A phenylalanine on one of the target's helices sat at the heart of this site, its ring flanked by a tyrosine on one side and a run of acidic residues on the other. The target was a DUF1987 domain-containing protein from Bacteroidota. Nothing here was measured: every structure and every effect on binding was predicted by computation.

Target sequence: MDNLIISGSNQTPTIKLQRGLIEISGRSIPEDPVAFYRPVMEWLNTYVENLPEFTQINLQFEYINTSSSKALHNILKTLNDKCDESHKMEINWFYEEGDDDMFELGQFFEPYLRIPMKYIQTAE

Starting minibinder, 90 residues: SREEKERILEAGIARLRERKRRGRGLEGRARRIVLLVLAILDPDSAEDLDDLSEEEIEERFDEFIENAESEEMRRKLRELRELYREIRRQ

Predicted starting complex, target first:
């Protein structure tokens, strides 16, 4: 399967999807979140049918609204349902110093995922 | 599934319990978690959830509680609503 690369804007994150590495970063307030995230979900649905031994997931949101957070939930659930001892995954959850809201969003997802989450503080 | 929905509700409850324990006026942060939980539980929910009034959030809670799939779901929805109400009063 081919890599998926979406260049970010002031309202949409940069997305880089490849075998073994899933990266989403920037601001997520798309006008049509279902349409924006649809190709990401389609790529992921194919990806999870033939997982590598390890997938690194790097999530670094400057800002994310509720509808995008729901889309992120669906992304994480899709991956979580398919990870196992032979196909391991790890989440790096990046948050800026003092951004308690972003840190708490990671804390919301963490307890119902099997995928371990590392919190990585960055400078503002 | 119902088990997944229960886990999502527990995650929301855990977040609000932590915010209540810390006691600072963090109503806006609690609101984001509540809206996210409600959005996940209702896949057909409106994309403009961030614009809901507090009255509209209460109506959504009432609807979810009335239509809860089980008594356990109903209990968790009531707990989440009460935690949110308590935080808003701080």
């Amino acid at each position: 399967m081919d890599n998926l690369i979406i260049s970010g804007s002031n309202q949409t994150p940069t997305i880089k999807l490849q075998r073994g590495l899933i990266e989403i970063s920037g601001r997520s307030i798309p006008e049509d979140p279902v349409a924006f995230y649809r190709p990401v979900m389609e790529w992921l649905n194919t990806y999870v049918e033939n997982l590598p031994e390890f997938t690194q997931i790097n999530l670094q949101f400057e800002y994310i609204n509720t509808s995008s957070s729901k889309a992120l939930h669906n992304i994480l659930k899709t991956l979580n349902d398919k990870c196992d001892e032979s196909h391991k995954m790890e989440i790096n959850w990046f948050y800026e110093e003092g951004d308690d809201d972003m840190f708490e969003l990671g804390q919301f997802f963490e307890p119902y995922l099997r995928i371990p989450m590392k919190y990585i503080q960055t400078a503002e | 599934s119902r088990e997944e929905k229960e886990r999502i509700l527990e995650a929301g409850i855990a977040r609000l319990r932590e915010r209540k324990r810390r006691g600072r006026g963090l109503e806006g942060r609690a609101r984001r978690i509540v809206l996210l939980v409600l959005a996940i539980l209702d896949p057909d929910s409106a994309e403009d959830l961030d614009d809901l009034s507090e009255e509209e959030i209460e109506e959504r809670f009432d609807e979810f509680i009335e239509n809860a799939e089980s008594e356990e779901m109903r209990r968790k929805l009531r707990e989440l609503r009460e935690l949110y109400r308590e935080i808003r009063r701080q």

The binder's first two helices surrounded that ring, target F108, with A11, R15, I33, L36, V37 and I40. Its arginines reached toward the target's acidic D100, D101 and E104, and the loop after its second helix ran past target T66 and K70. All substitutions were in the binder, each variant being built on the best design so far.

R7→K with P43→V was predicted to destabilize the complex severely. In the first helix, R7 had lain against target Y112, while P43 in the loop had made a backbone hydrogen bond to target K70. The variant could not be placed reliably on the target, so there were no new contacts to read and no way to apportion the loss.

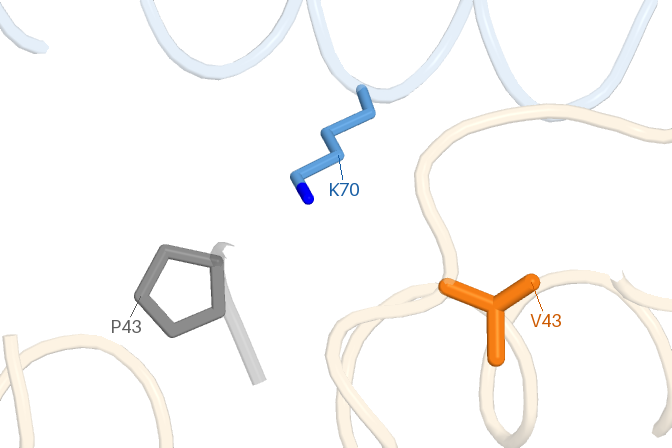
P43→V near target K70, with the variant laid onto the earlier design's pose, the old side chain gray, the new one orange and the target residue blue. Dashes in these pictures mark polar contacts in a single prediction; the description keeps to bonds found in a majority of the models.

I40→S made the modelled interaction much weaker. From the second helix, the isoleucine had spanned target H73 and F108, whereas serine only grazed H73. A small hydroxyl side chain was probably a poor replacement for the hydrocarbon covering those rings.

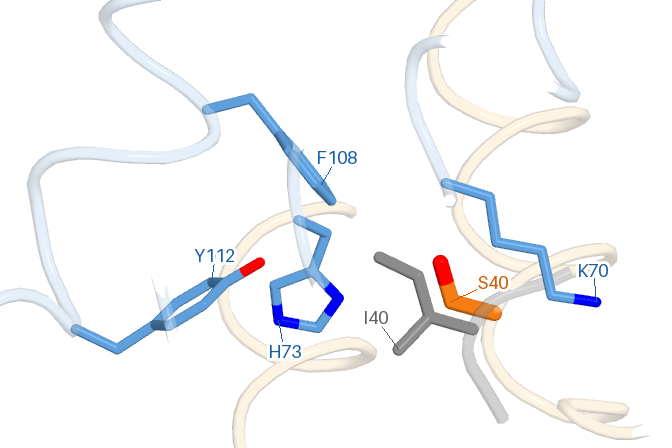
I40→S among target K70, H73, F108 and Y112.

With I8→V and L36→V, predicted affinity increased, and this became the best design so far. In the first helix, V8 kept target Y112 and exchanged H73 for F108. In the second, V36 kept target S69 and F108 and exchanged K70 for T66, while binder A39 and I40 settled against K70. Shorter side chains may have let the helices seat more closely, though this variant could not separate their contributions.

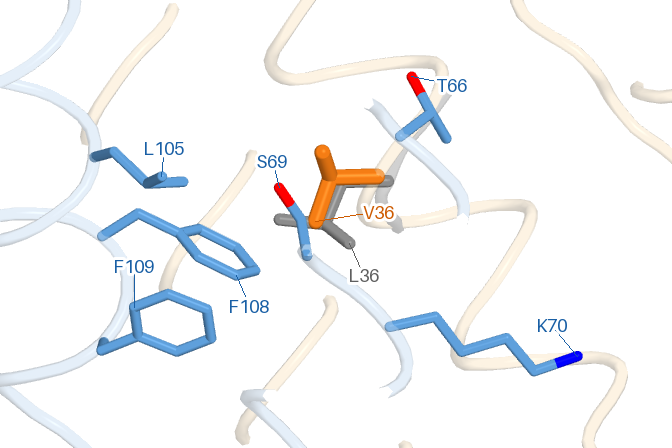
L36→V with target T66, S69, K70, L105, F108 and F109.

R32→V left the design less likely to bind, by the model. The arginine had reached from the second helix to hydrogen-bond with the backbone of target I64, and valine found no lasting partner. It lacks both the length and the side-chain donors for that bond, and a new salt bridge from binder R15 to target E104 apparently did not compensate.

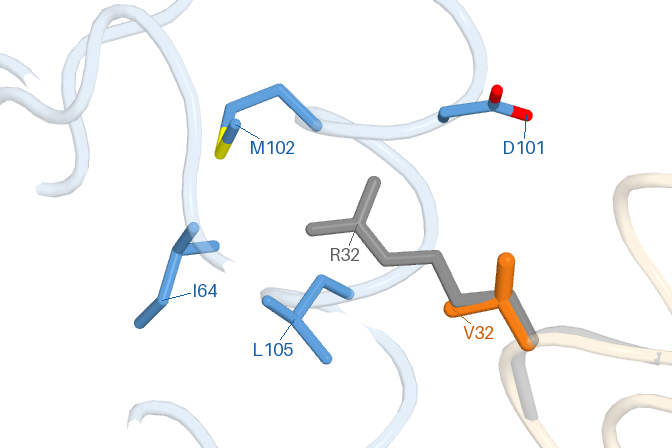
R32→V beside target I64, D101, M102 and L105.

A46→D with K76→L left predicted affinity about the same, and neither was kept. Loop position 46 only brushed target V34 as either residue, and position 76, in the fourth helix, never engaged the target steadily. Binder R32 gained a hydrogen bond to the backbone of target D101, without evident benefit.

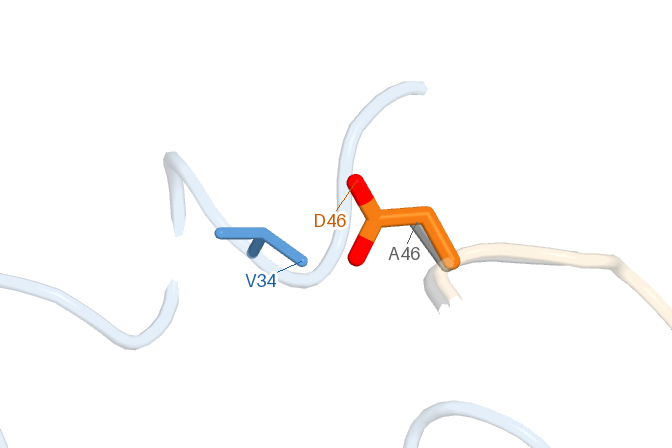
A46→D next to target V34.

R29→I with P43→E made no appreciable difference to the modelled interaction, and the pair was dropped. In the second helix, isoleucine gave up the arginine's salt bridge to target D101 but lay against D100, D101 and E104, and binder R15 gained a salt bridge to E104. These changes may have balanced out. Position 43 skimmed target K70 before and after.

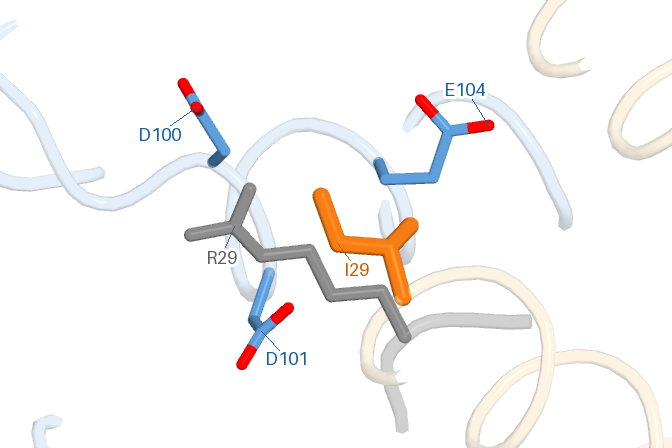
R29→I facing target D100, D101 and E104.

R19→L was predicted to stabilize the complex, and it joined V8 and V36 in the best design so far. This first-helix arginine had formed a salt bridge with target E104, which leucine hardly reached, and binder R29 also lost its packing against target D101. The contacts did not explain the gain, but the salt bridge at position 19 was evidently dispensable.

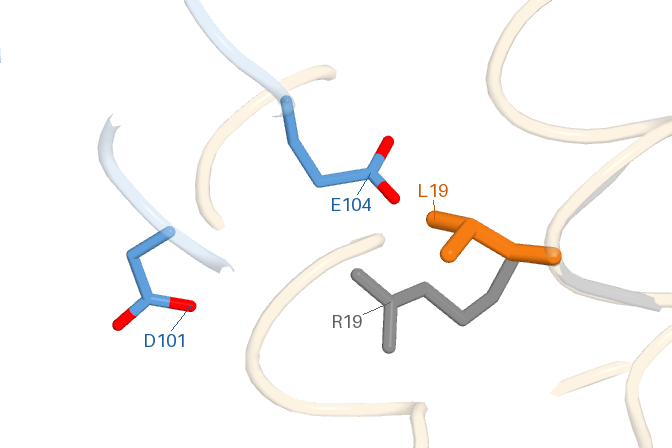
R19→L near target D101 and E104.

After I13→V and A46→D, the design was about as likely to bind as before, by the model, and neither was retained. First-helix position 13 had no stable target contact with either side chain, and position 46 stayed at the fringe of target V34.

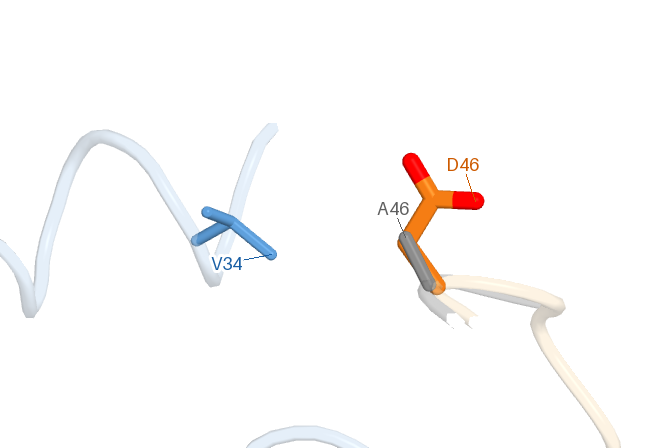
A46→D and the neighboring target V34.

R29→I with P43→E, now alongside L19, left predicted affinity essentially unchanged and was not adopted. Salt bridges to target D100 and D101 gave way to packing against those residues and E104, while binder E43, like the proline, scarcely met target K70. In the loop, binder D48 gained contacts with target N65 and S67, but these brought no net advantage.

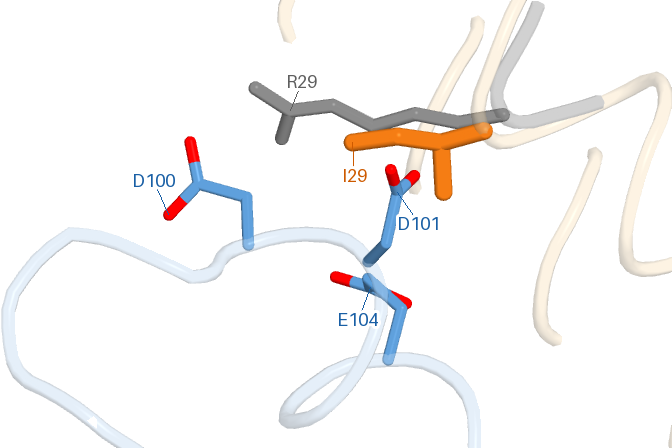
R29→I alongside target D100, D101 and E104.

A46→D alone neither strengthened nor weakened the modelled interaction appreciably, so alanine stayed. Both residues made only glancing contact with target V34, and a charge at this edge presumably had little to gain or disturb.

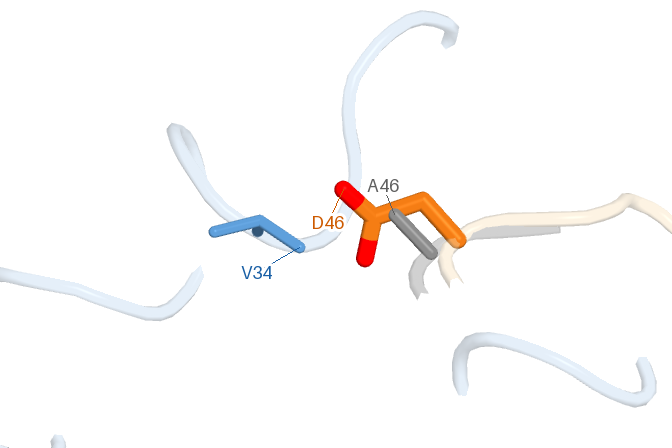
A46→D shown with target V34.

Predicted affinity decreased with D50→L. The loop aspartate had rested on target T66 and hydrogen-bonded to both its backbone and its side chain. Leucine preserved the packing but could not accept those bonds, suggesting that the polar pairing was what mattered.

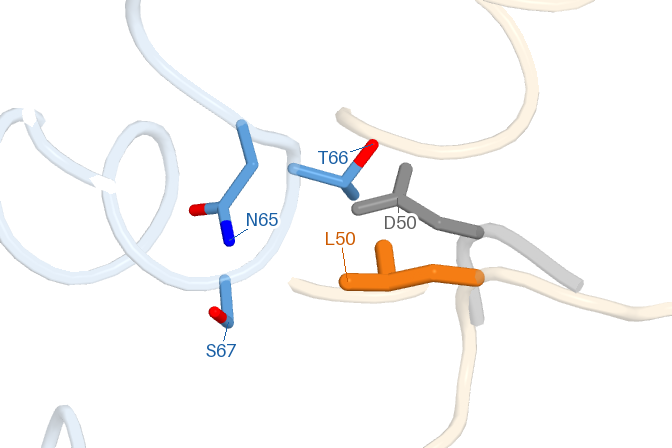
D50→L beside target N65, T66 and S67.

D50→Y was predicted to destabilize the complex. Tyrosine lost the hydrogen bonds to target T66 and hardly touched it, and binder V36 also came away from T66. Its hydroxyl, at the end of a bulky ring, seemed unable to stand in for a compact carboxylate.

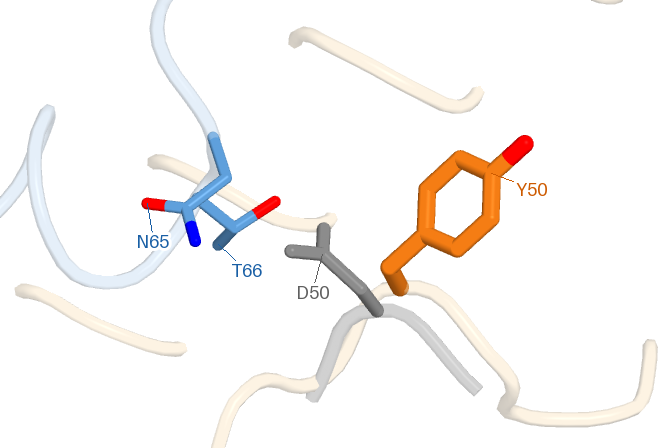
D50→Y near target N65 and T66.

R7→K by itself left predicted affinity level and was not kept. Lysine lay against target Y112 as arginine had, probably through a similar aliphatic stem. This pointed to P43→V, or the combination, as the source of the earlier severe loss, although the surrounding design had since changed.

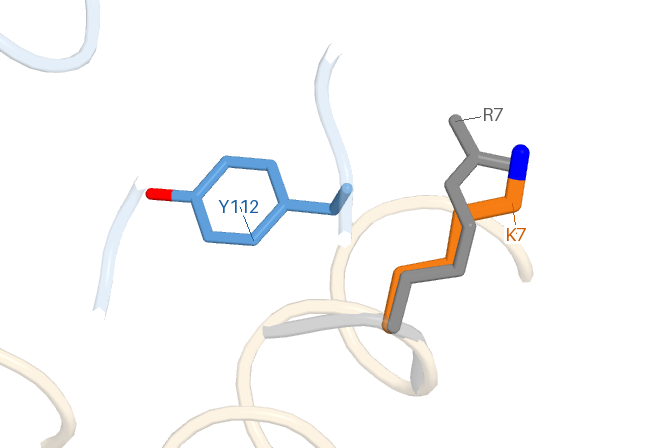
R7→K against target Y112.

With R29→H, the modelled interaction held about steady, and arginine remained. Histidine contacted target D100 and D101 and hydrogen-bonded to D101 in place of the salt bridges. Together with the isoleucine variants, this suggested that the acidic patch did not require a positive charge at binder position 29.

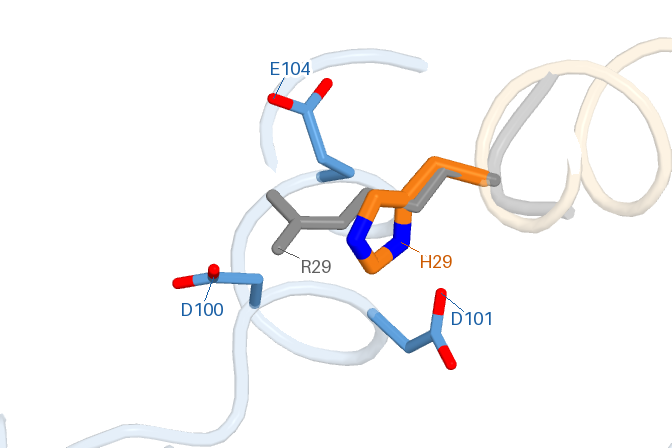
R29→H facing target D100, D101 and E104.

R7→L with I40→S sharply decreased predicted affinity. Leucine maintained the contact with target Y112, but serine retained only target H73, losing the isoleucine's hold on K70 and F108. Since I40→S had been very costly alone, it was the likelier cause, and the effect of R7→L remained unresolved.

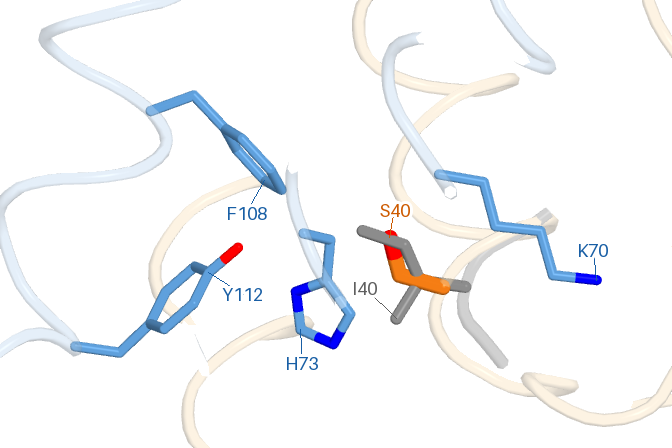
I40→S with target K70, H73, F108 and Y112.

R15→S had little effect on the predicted stability of the complex and was not carried forward. The first-helix arginine had made a salt bridge to target E104, hydrogen-bonded to Q107 and leaned on Q107 and F108, whereas serine merely grazed F108. The contacts did not account for this tolerance, though exposed polar pairs often gain little over their interactions with water.

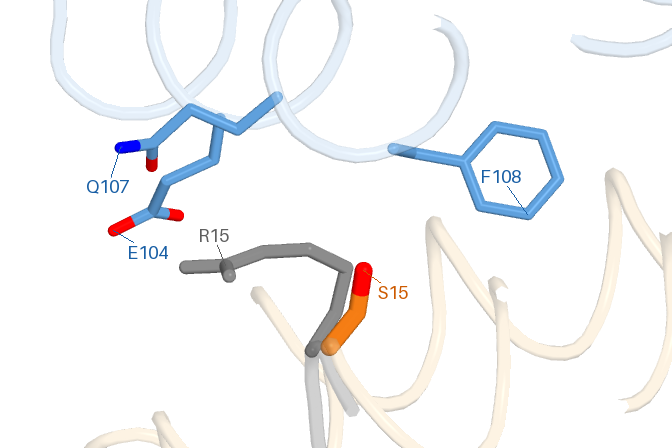
R15→S beside target E104, Q107 and F108.

V8→I, a return to the starting residue, left predicted affinity much as it was, so valine stayed. Isoleucine added target H73 to the existing contact with Y112, while binder V36 lost touch with target T66. Since either residue served at position 8, L36→V probably supplied the earlier gain.

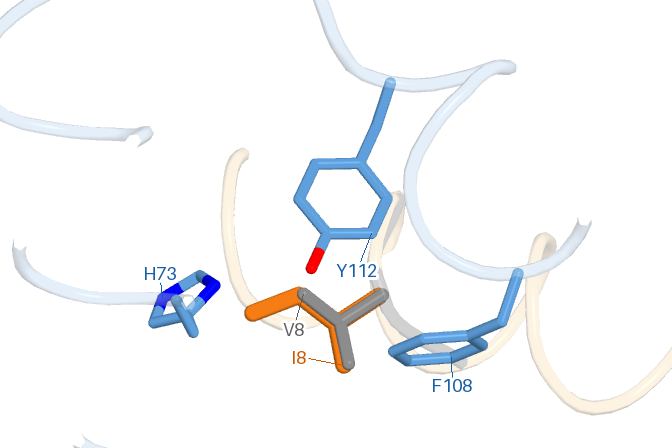
V8→I among target H73, F108 and Y112.

L19→F gave a modelled interaction of similar strength and was not retained. The ring rested against target E104, which leucine had only brushed, but extra hydrophobic surface beside a carboxylate presumably offered little.

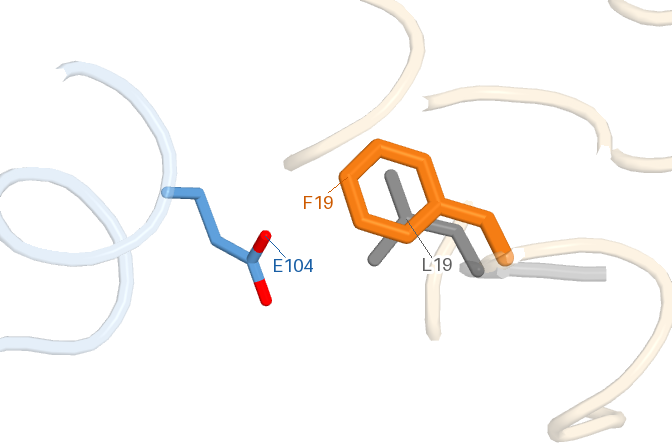
L19→F next to target E104.

The best design overall carried I8→V, R19→L and L36→V. Its predicted affinity was higher than that of the starting design, and its interface was modelled with confidence.

Final sequence: SREEKERVLEAGIARLRELKRRGRGLEGRARRIVLVVLAILDPDSAEDLDDLSEEEIEERFDEFIENAESEEMRRKLRELRELYREIRRQ

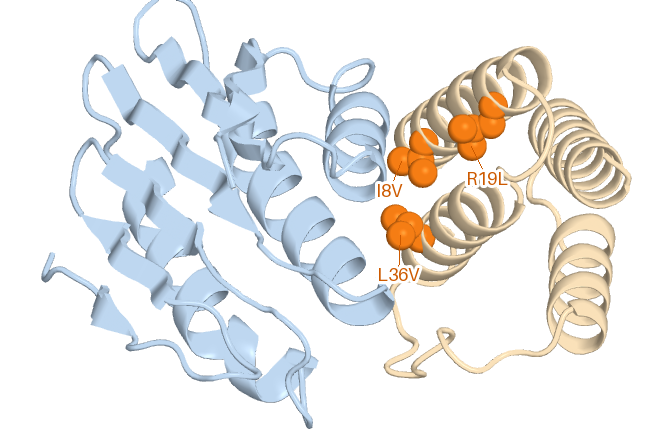
The whole final complex, with the target pale blue, the binder pale orange and the side chains that differ from the start as orange spheres.

The predictions favored a binder that covered target F108 and Y112 with compact hydrophobic side chains, here V8, A11, I33, V36, V37 and I40. The clearest preference was for nonpolar bulk at position 40, spanning target K70, H73 and F108, and valine probably suited position 36 better than leucine. Around that core they favored specific hydrogen bonds: a long donor, binder R32, for the backbone of target I64, and a short acceptor, binder D50, for target T66. The binder's backbone bonds to target K70 and the salt bridge from its E4 to target K77 completed the interface, but were not tested separately.

Salt bridges to the target's acidic patch appeared to matter less, since binder positions 15 and 29 tolerated their loss and position 19 did better with a hydrophobic residue. The choices to avoid, by the model, were serine at 40, valine at 32, leucine or tyrosine at 50 and, less certainly, valine at 43.